Designing a minibinder against a Bacillales NADH dehydrogenase

Target sequence: MAKKKFVYFVSLSSNVPYVLKKALKSAEEENEISIFFDLDGARVLDKRYLKIMERTHNIDLQKMMQQALDKGIKFFGCQMNVLIADGLELVEGAELSGVATFLETAYQADAVLTY

Starting binder sequence: QAYEVYPPGRGGGNTEEDIKARRLFLRALKIIIYLHYAYSFYNSVEAALEEDEEDEVLEAILEILELLMERLEERLEAIERRAGGNIRIRYHLN

Modelled complex:
């Protein structure tokens, strides 16, 4: 079966757990997944934010993020949003990016899903 | 606000129709990004209004943003119609 390529765009941090669950299931089907985090969604690429979320015990987001990276899912953060964060500690394996890279990546995709 | 966008099939050709469909696909993606940006700004203005008293300027900004989002959605629908089924856009929640 031919692999599919899916590109996600996530603009709200509250949607990230849902997107990660979908992306992980799709990666299990051997699909190629890229996730672009923008606006509020880009906050999850900051390790300090992830530690705070773990302490509140609402969501183990750091574990889900690492599972996605281990499965080969690519993480891209919009440069402006990530750079605005004071004292940013970027998640290892994530890349800084912009809208042009998103559009170039999406041009080759079989579907684009935005949240 | 969730969107699933399916590009045109790869037909294997670089016909004028294939190029047009891919151009429309990219345009739809740009509009969807603008919708996300507009929604984010709308939420920020709403938060400012909840924190303080009624502010006529901020309320006017919300009305303008609502109109903008409505226009962007209309344009997205028009692009889908121009694509003639070569681009599928679905609103998806959850």

Every structure and outcome here is a computed prediction, with no laboratory measurement behind it.

1. What happens when the binder's Asp55, in a loop, is mutated to Asn? The predicted stability of the complex is essentially unchanged. Neither residue keeps in contact with the target, so removing the negative charge has no obvious bearing on the interface. The starting design remains the baseline.

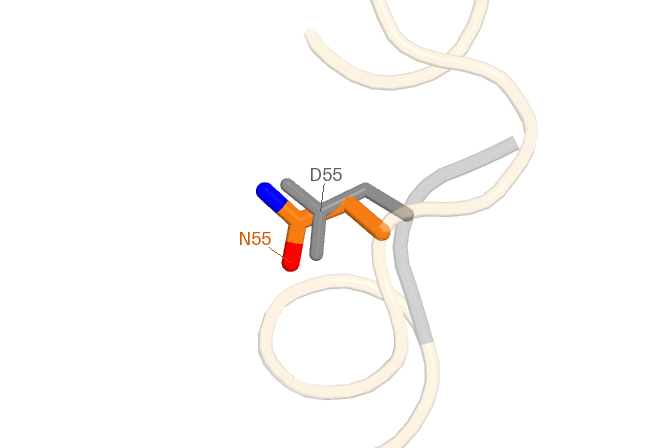
Asp55 to Asn, with the old side chain gray and the new one orange; target residues, blue in these close-ups, are too distant to appear here. Each close-up shows one of several predicted models, with close polar atoms joined by dashes; only those that persist from model to model count as bonds in the text.

2. What about Gln1 to Ser, at the binder's N-terminus? This variant is predicted to be about as stable as the baseline, which stays. Both side chains only graze the target's Thr114 and Tyr115, so the longer glutamine probably has little to contribute.

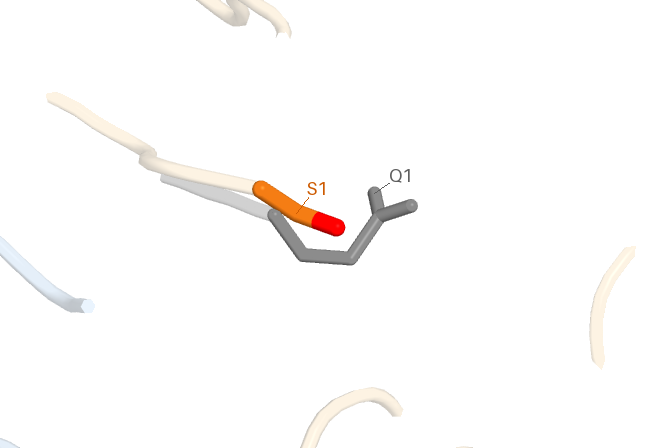
Gln1 to Ser, with no target residue near enough to be drawn.

3. Suppose we combine the loop mutations Pro7 to Lys, Arg10 to Asn and Asn94 to Ile with Leu26 to Phe in the first helix? Predicted stability hardly moves, and none is kept. Pro7 rests against the target's Asp110, whereas Lys7 makes a backbone-to-backbone hydrogen bond with it and also bonds to the backbone of Tyr107 and Ala109. Ile94 extends its contact from the target's Tyr18 to Asn15 and Tyr115, and Phe26 stays on Tyr107. However, the binder's positions 10 and 22 lose their hydrogen bonds to the target backbone, and its Leu29 and Lys30 leave the target's Leu103. Gains and losses may cancel.

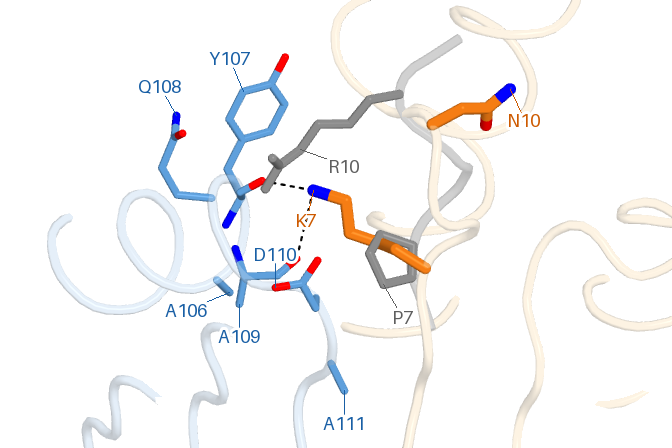
Pro7 to Lys and Arg10 to Asn, beside target residues Ala106 through Ala111.

4. How does Ile33 to Thr, in the first helix, fare? It is predicted to destabilize the complex and is dropped. Ile33 sits against the target's Phe9 and Phe102, while threonine merely brushes Val99 and Phe102. A smaller, more polar side chain apparently covers this aromatic patch less well.

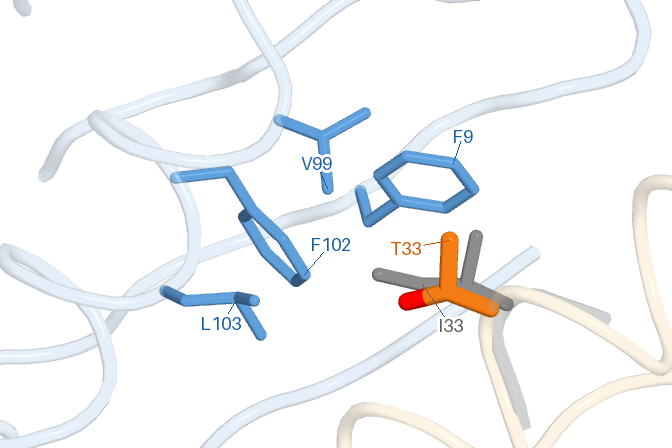
Ile33 to Thr, with the target's Phe9, Val99, Phe102 and Leu103.

5. And its neighbor, Ile32 to Pro? The prediction is a severely destabilized complex, so the baseline stands. Ile32 leans on the target's Thr114, but the variant cannot be placed on the target with any confidence. Proline lacks the backbone NH that a helix uses for hydrogen bonding, so a distorted helix is a likely cause.

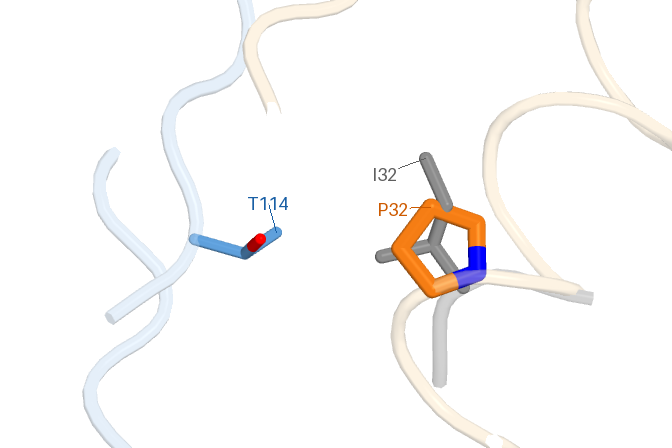
Ile32 to Pro, next to the target's Thr114.

6. What if Ala2 to Tyr, in the first strand, joins Leu29 to Phe, Lys30 to Arg and His36 to Gln in the first helix? Together they are predicted to destabilize the complex greatly, and are discarded. In the baseline, Ala2 meets the target's Tyr115, Leu29 and Lys30 meet Leu103, and Leu29 also reaches Val112. His36 nestles among the target's Phe9, Ser11, Thr114 and Tyr115, hydrogen bonding to the serine and threonine. The variant has no reliable binding arrangement. Crowding by the new rings or loss of the histidine could be responsible, but we cannot separate them.

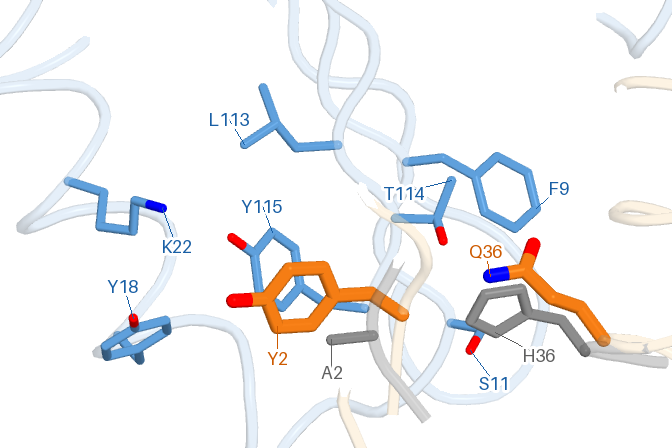
His36 to Gln and Ala2 to Tyr, laid onto the baseline's pose, with target residues including Phe9, Ser11, Thr114 and Tyr115.

7. Where do Tyr3 to Phe, Val5 to Ala, Arg10 to Lys and Ile32 to Glu take us? They lead to a large predicted destabilization, and the baseline holds. Positions 3 and 5, in the binder's first strand, keep their backbone hydrogen bonds to the target's Thr114 and Val112, as main-chain pairing can survive a change of side chain. Lys10 loses arginine's bond to the backbone of the target's Gln108, Glu32 gives up Thr114, and the binder's Glu4 loses its salt bridge to the target's Lys22. A charge at the formerly hydrophobic position 32 is a plausible culprit, though not an isolated one.

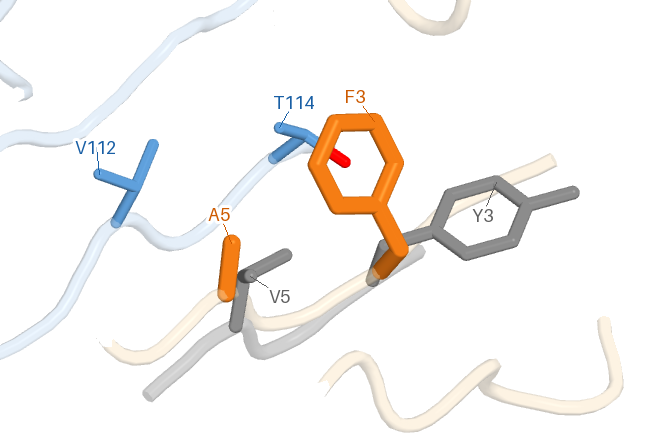
Tyr3 to Phe and Val5 to Ala, alongside the target's Val112 and Thr114.

8. What does Tyr37 to Val do, farther along the first helix? Predicted destabilization follows, so tyrosine stays. Tyr37 lies against the target's Asp38 and Leu39 and hydrogen bonds to Asp38, while valine retains only Leu39. This partly charged, partly oily spot seems to suit a long ring with a polar tip.

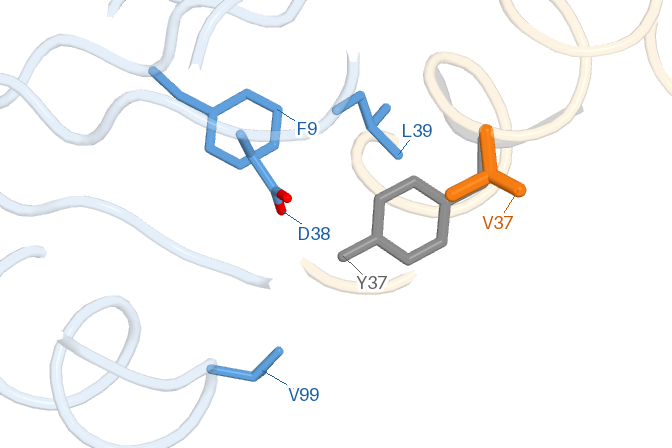
Tyr37 to Val, with the target's Phe9, Asp38, Leu39 and Val99.

9. How does the complex respond to Glu4 to Asn, in the first strand? Its predicted stability is about level with the baseline, which is retained. Asparagine still lies against the target's Leu113 but cannot form the salt bridge to Lys22. That charge pair appears dispensable, as is common where water competes for both partners.

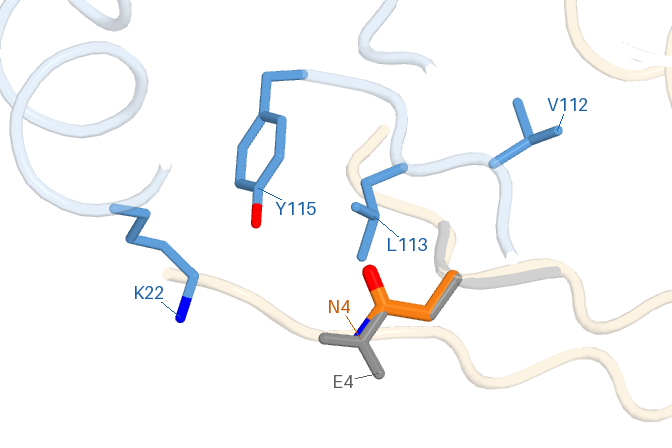
Glu4 to Asn, near the target's Lys22, Val112, Leu113 and Tyr115.

10. What comes of combining Ala2 to Val, Lys30 to Gln, Ile32 to Glu and His36 to Tyr? This variant is predicted to destabilize the complex sharply and is set aside. The original residues touch the target's Tyr115, Leu103, Thr114 and the site around Ser11, respectively, but the new contacts are unknown because the binder's placement is uncertain. Both Glu32 and a replacement for His36 appear in earlier unfavorable variants, which casts suspicion on each without settling the matter.

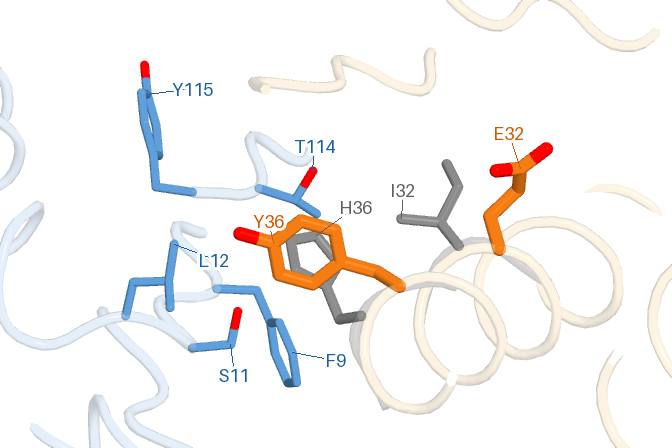
His36 to Tyr and Ile32 to Glu, with the target's Phe9, Ser11, Leu12, Thr114 and Tyr115.

11. What about Leu26 to Tyr, in the first helix? The prediction shows no real change, and the baseline stays. Tyrosine keeps leucine's contact with the target's Tyr107 and adds Leu103, while the binder's Phe25 also comes against Tyr107. There seems to be room for a ring here, but extra contact does not automatically mean extra stability.

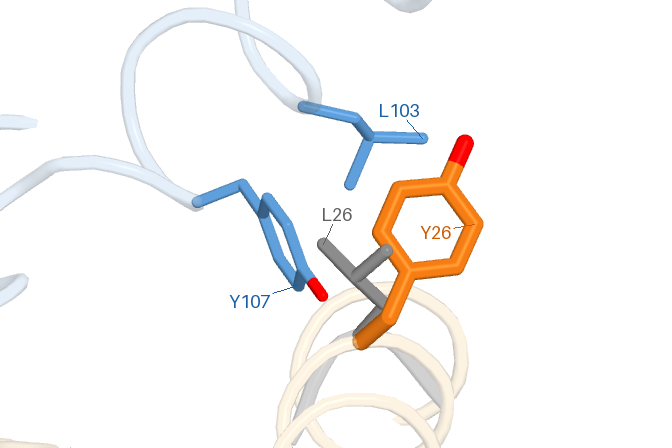
Leu26 to Tyr, beside the target's Leu103 and Tyr107.

12. And Asn94 to Leu, at the C-terminus? The complex is predicted to be about as stable as before, so the mutation is not kept. Asparagine touches the target's Tyr18, and leucine, like isoleucine earlier, also reaches Asn15 and Tyr115. A chain end may be too mobile to profit from such packing.

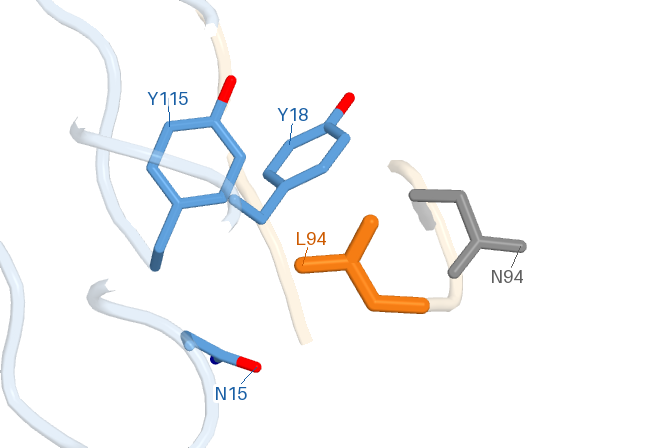
Asn94 to Leu, with the old binder laid onto the new pose, near the target's Asn15, Tyr18 and Tyr115.

13. Suppose Ala2 to Leu and Tyr3 to Leu come with Leu26 to Phe and Ser40 to Asn? Strong destabilization is predicted, and the baseline is unchanged. Leu2 still meets the target's Tyr115, Leu3 keeps its backbone bonds to Thr114, Phe26 adds Leu103 to Tyr107, and Asn40 sits more fully against Leu39. Elsewhere, the binder's Arg22, Lys30 and Ile33 lose their hydrogen bond to the target's Tyr107 and their contacts with Leu103 and Phe9, respectively. The helix may be seated less well, but the contacts at the mutated positions do not explain so large a drop.

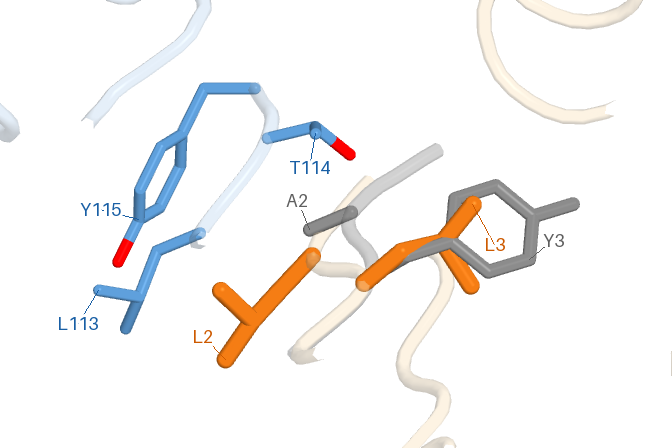
Tyr3 to Leu and Ala2 to Leu, along the target's Leu113, Thr114 and Tyr115.

14. How do Arg10 to Thr, Arg22 to Val, Tyr37 to Phe and His92 to Tyr fare together? They are predicted to destabilize the complex heavily, and none is carried forward. The arginine mutations remove hydrogen bonds to the backbone of the target's Gln108 and Tyr107, although Val22 still touches Tyr107. Phe37, lacking the hydroxyl, keeps Leu39 but loses Asp38, just as valine does. Tyr92, in the second strand, loses a faint contact with the target's Tyr115. The combined loss of polar anchors probably accounts for the result.

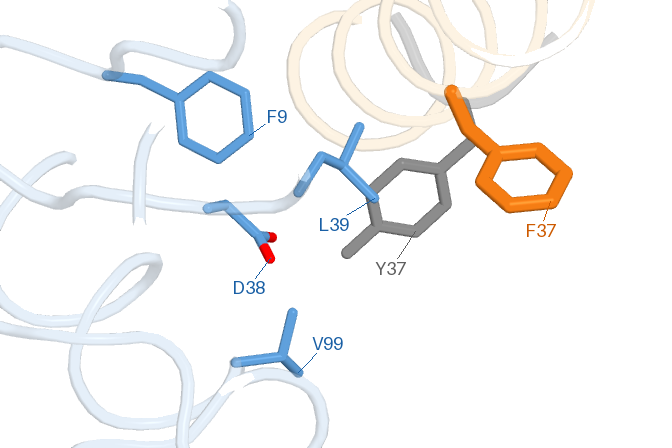
Tyr37 to Phe, with the target's Phe9, Asp38, Leu39 and Val99.

15. What happens with Ile32 to Thr alone? A large destabilization is predicted, so isoleucine stays. Threonine trades packing against the target's Thr114 for a hydrogen bond to it, and the whole binder shifts. The binder's Tyr3 loses a hydrogen bond to Thr114, its Glu4 loses the salt bridge, and its Arg22 loses the bond to the target's Tyr107. With the proline and glutamate variants, this suggests that position 32 needs a nonpolar residue that a helix can accommodate.

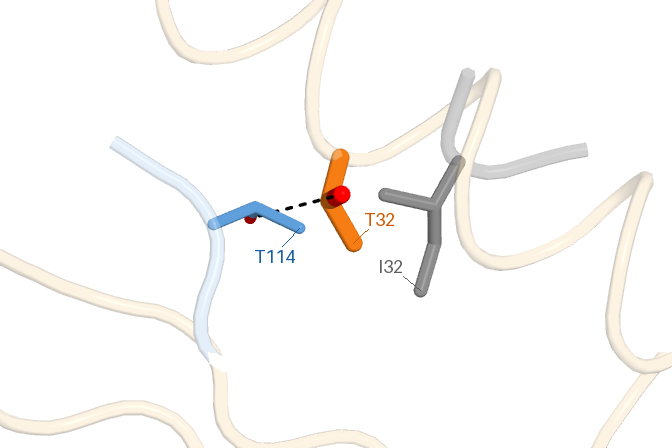
Ile32 to Thr, next to the target's Thr114.

16. What of Leu26 to Met, Leu29 to Val, Ile32 to Val and Asn43 to Arg, all in the first helix? The set is predicted to stabilize the complex and becomes the new baseline. Flexible Met26 spreads from the target's Tyr107 to Leu103 and Ala106. Val29 keeps Val112 and swaps Leu103 for Phe102, Val32 stays on Thr114, and Arg43 newly grazes Leu12. In the binder's strand, Glu4 gains a hydrogen bond to the target's Tyr115, and Tyr6 reaches Leu113. The smaller valines may let helix and strand settle together, though no single mutation can take the credit. Valine is shaped much like threonine, which supports the idea that polarity matters at position 32.

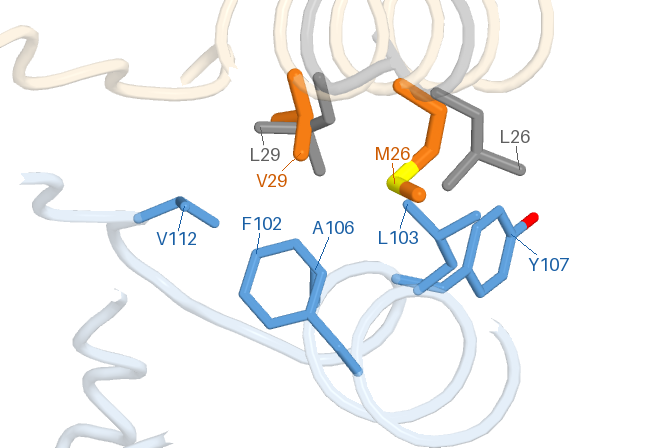
Leu29 to Val and Leu26 to Met, with the target's Phe102, Leu103, Ala106, Tyr107 and Val112.

17. On this baseline, what does Pro7 to Leu do, just after the first strand? It is predicted to stabilize the complex and is carried forward. Proline only rests against the target's Asp110, whereas leucine, which has a backbone NH, forms a main-chain hydrogen bond with it. The binder's Phe25 also gains contact with the target's Ala111. Extending the strand pairing is a likely benefit, but Lys7 bonds to Asp110 too without a net gain, so the side chain or accompanying mutations probably matter.

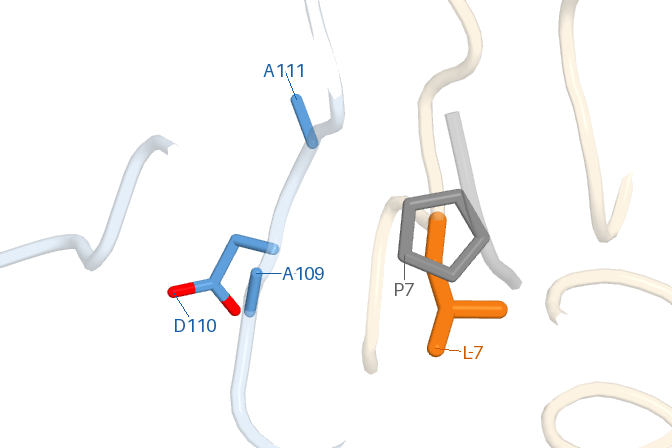
Pro7 to Leu, beside the target's Ala109, Asp110 and Ala111.

18. What if Glu4 to Tyr, Arg22 to Met, Phe25 to Leu and Ile33 to Trp are added? The complex is predicted to be greatly destabilized, and the baseline stands. No trustworthy binding arrangement emerges. Tyrosine cannot reproduce Glu4's salt bridge, methionine cannot make Arg22's hydrogen bonds to the target's Tyr107 and Ala109, and leucine removes the ring lying on the target's Ala111 and Val112. Tryptophan may be too bulky for Ile33's place against the target's Phe9 and Phe102, but the causes cannot be separated.

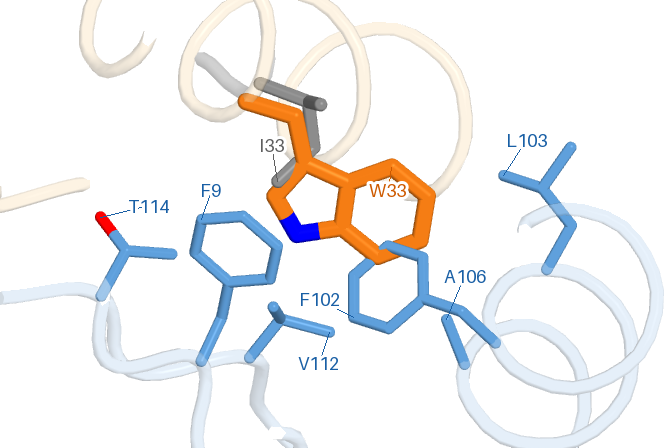
Ile33 to Trp, laid onto the baseline's pose, with target residues including Phe9, Phe102 and Leu103.

The best design is variant 17, which carries Pro7 to Leu, Leu26 to Met, Leu29 to Val, Ile32 to Val and Asn43 to Arg. Its interface is confidently modelled, and its complex is predicted to be far more stable than the starting one.

Final binder sequence: QAYEVYLPGRGGGNTEEDIKARRLFMRAVKIVIYLHYAYSFYRSVEAALEEDEEDEVLEAILEILELLMERLEERLEAIERRAGGNIRIRYHLN

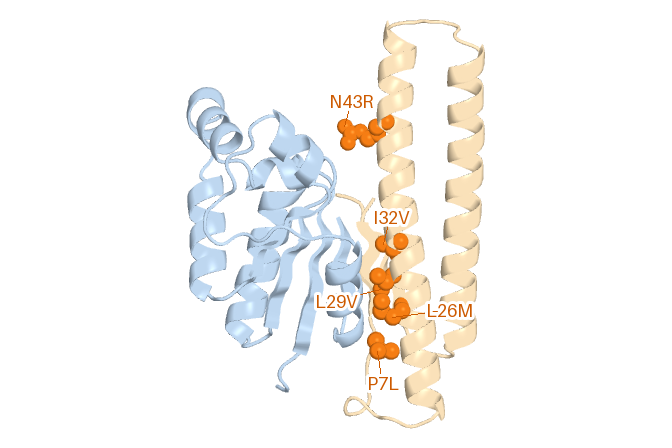
The final complex, with the target pale blue, the binder pale orange and side chains that differ from the start as orange spheres.

What, then, does this target want? The predictions favor a binder strand whose positions 3, 5 and 7 pair through their backbones with the target's Thr114, Val112 and Asp110, with leucine preferred to proline at 7. Beside it, they favor a helix with a hydrophobic face: Phe25, Met26, Val29, Val32 and Ile33 cover the target's Phe9, Phe102, Leu103, Ala106, Tyr107, Ala111, Val112 and Thr114. Modest nonpolar side chains suit positions 29, 32 and 33, while 26 tolerates a ring.

The favored designs also keep polar anchors. Tyr37 hydrogen bonds to the target's Asp38 and, in the final design, Gln79. His36 bonds to the target's Ser11 and Thr114, and Arg22 to the backbone of Tyr107 and Ala109, though neither is tested alone.

The predictions argue against proline or polar residues at 32, threonine at 33 and loss of the tyrosine at 37, and more tentatively against large rings at 29 and 33. They show little to gain from changing the chain ends or the distant loop position 55.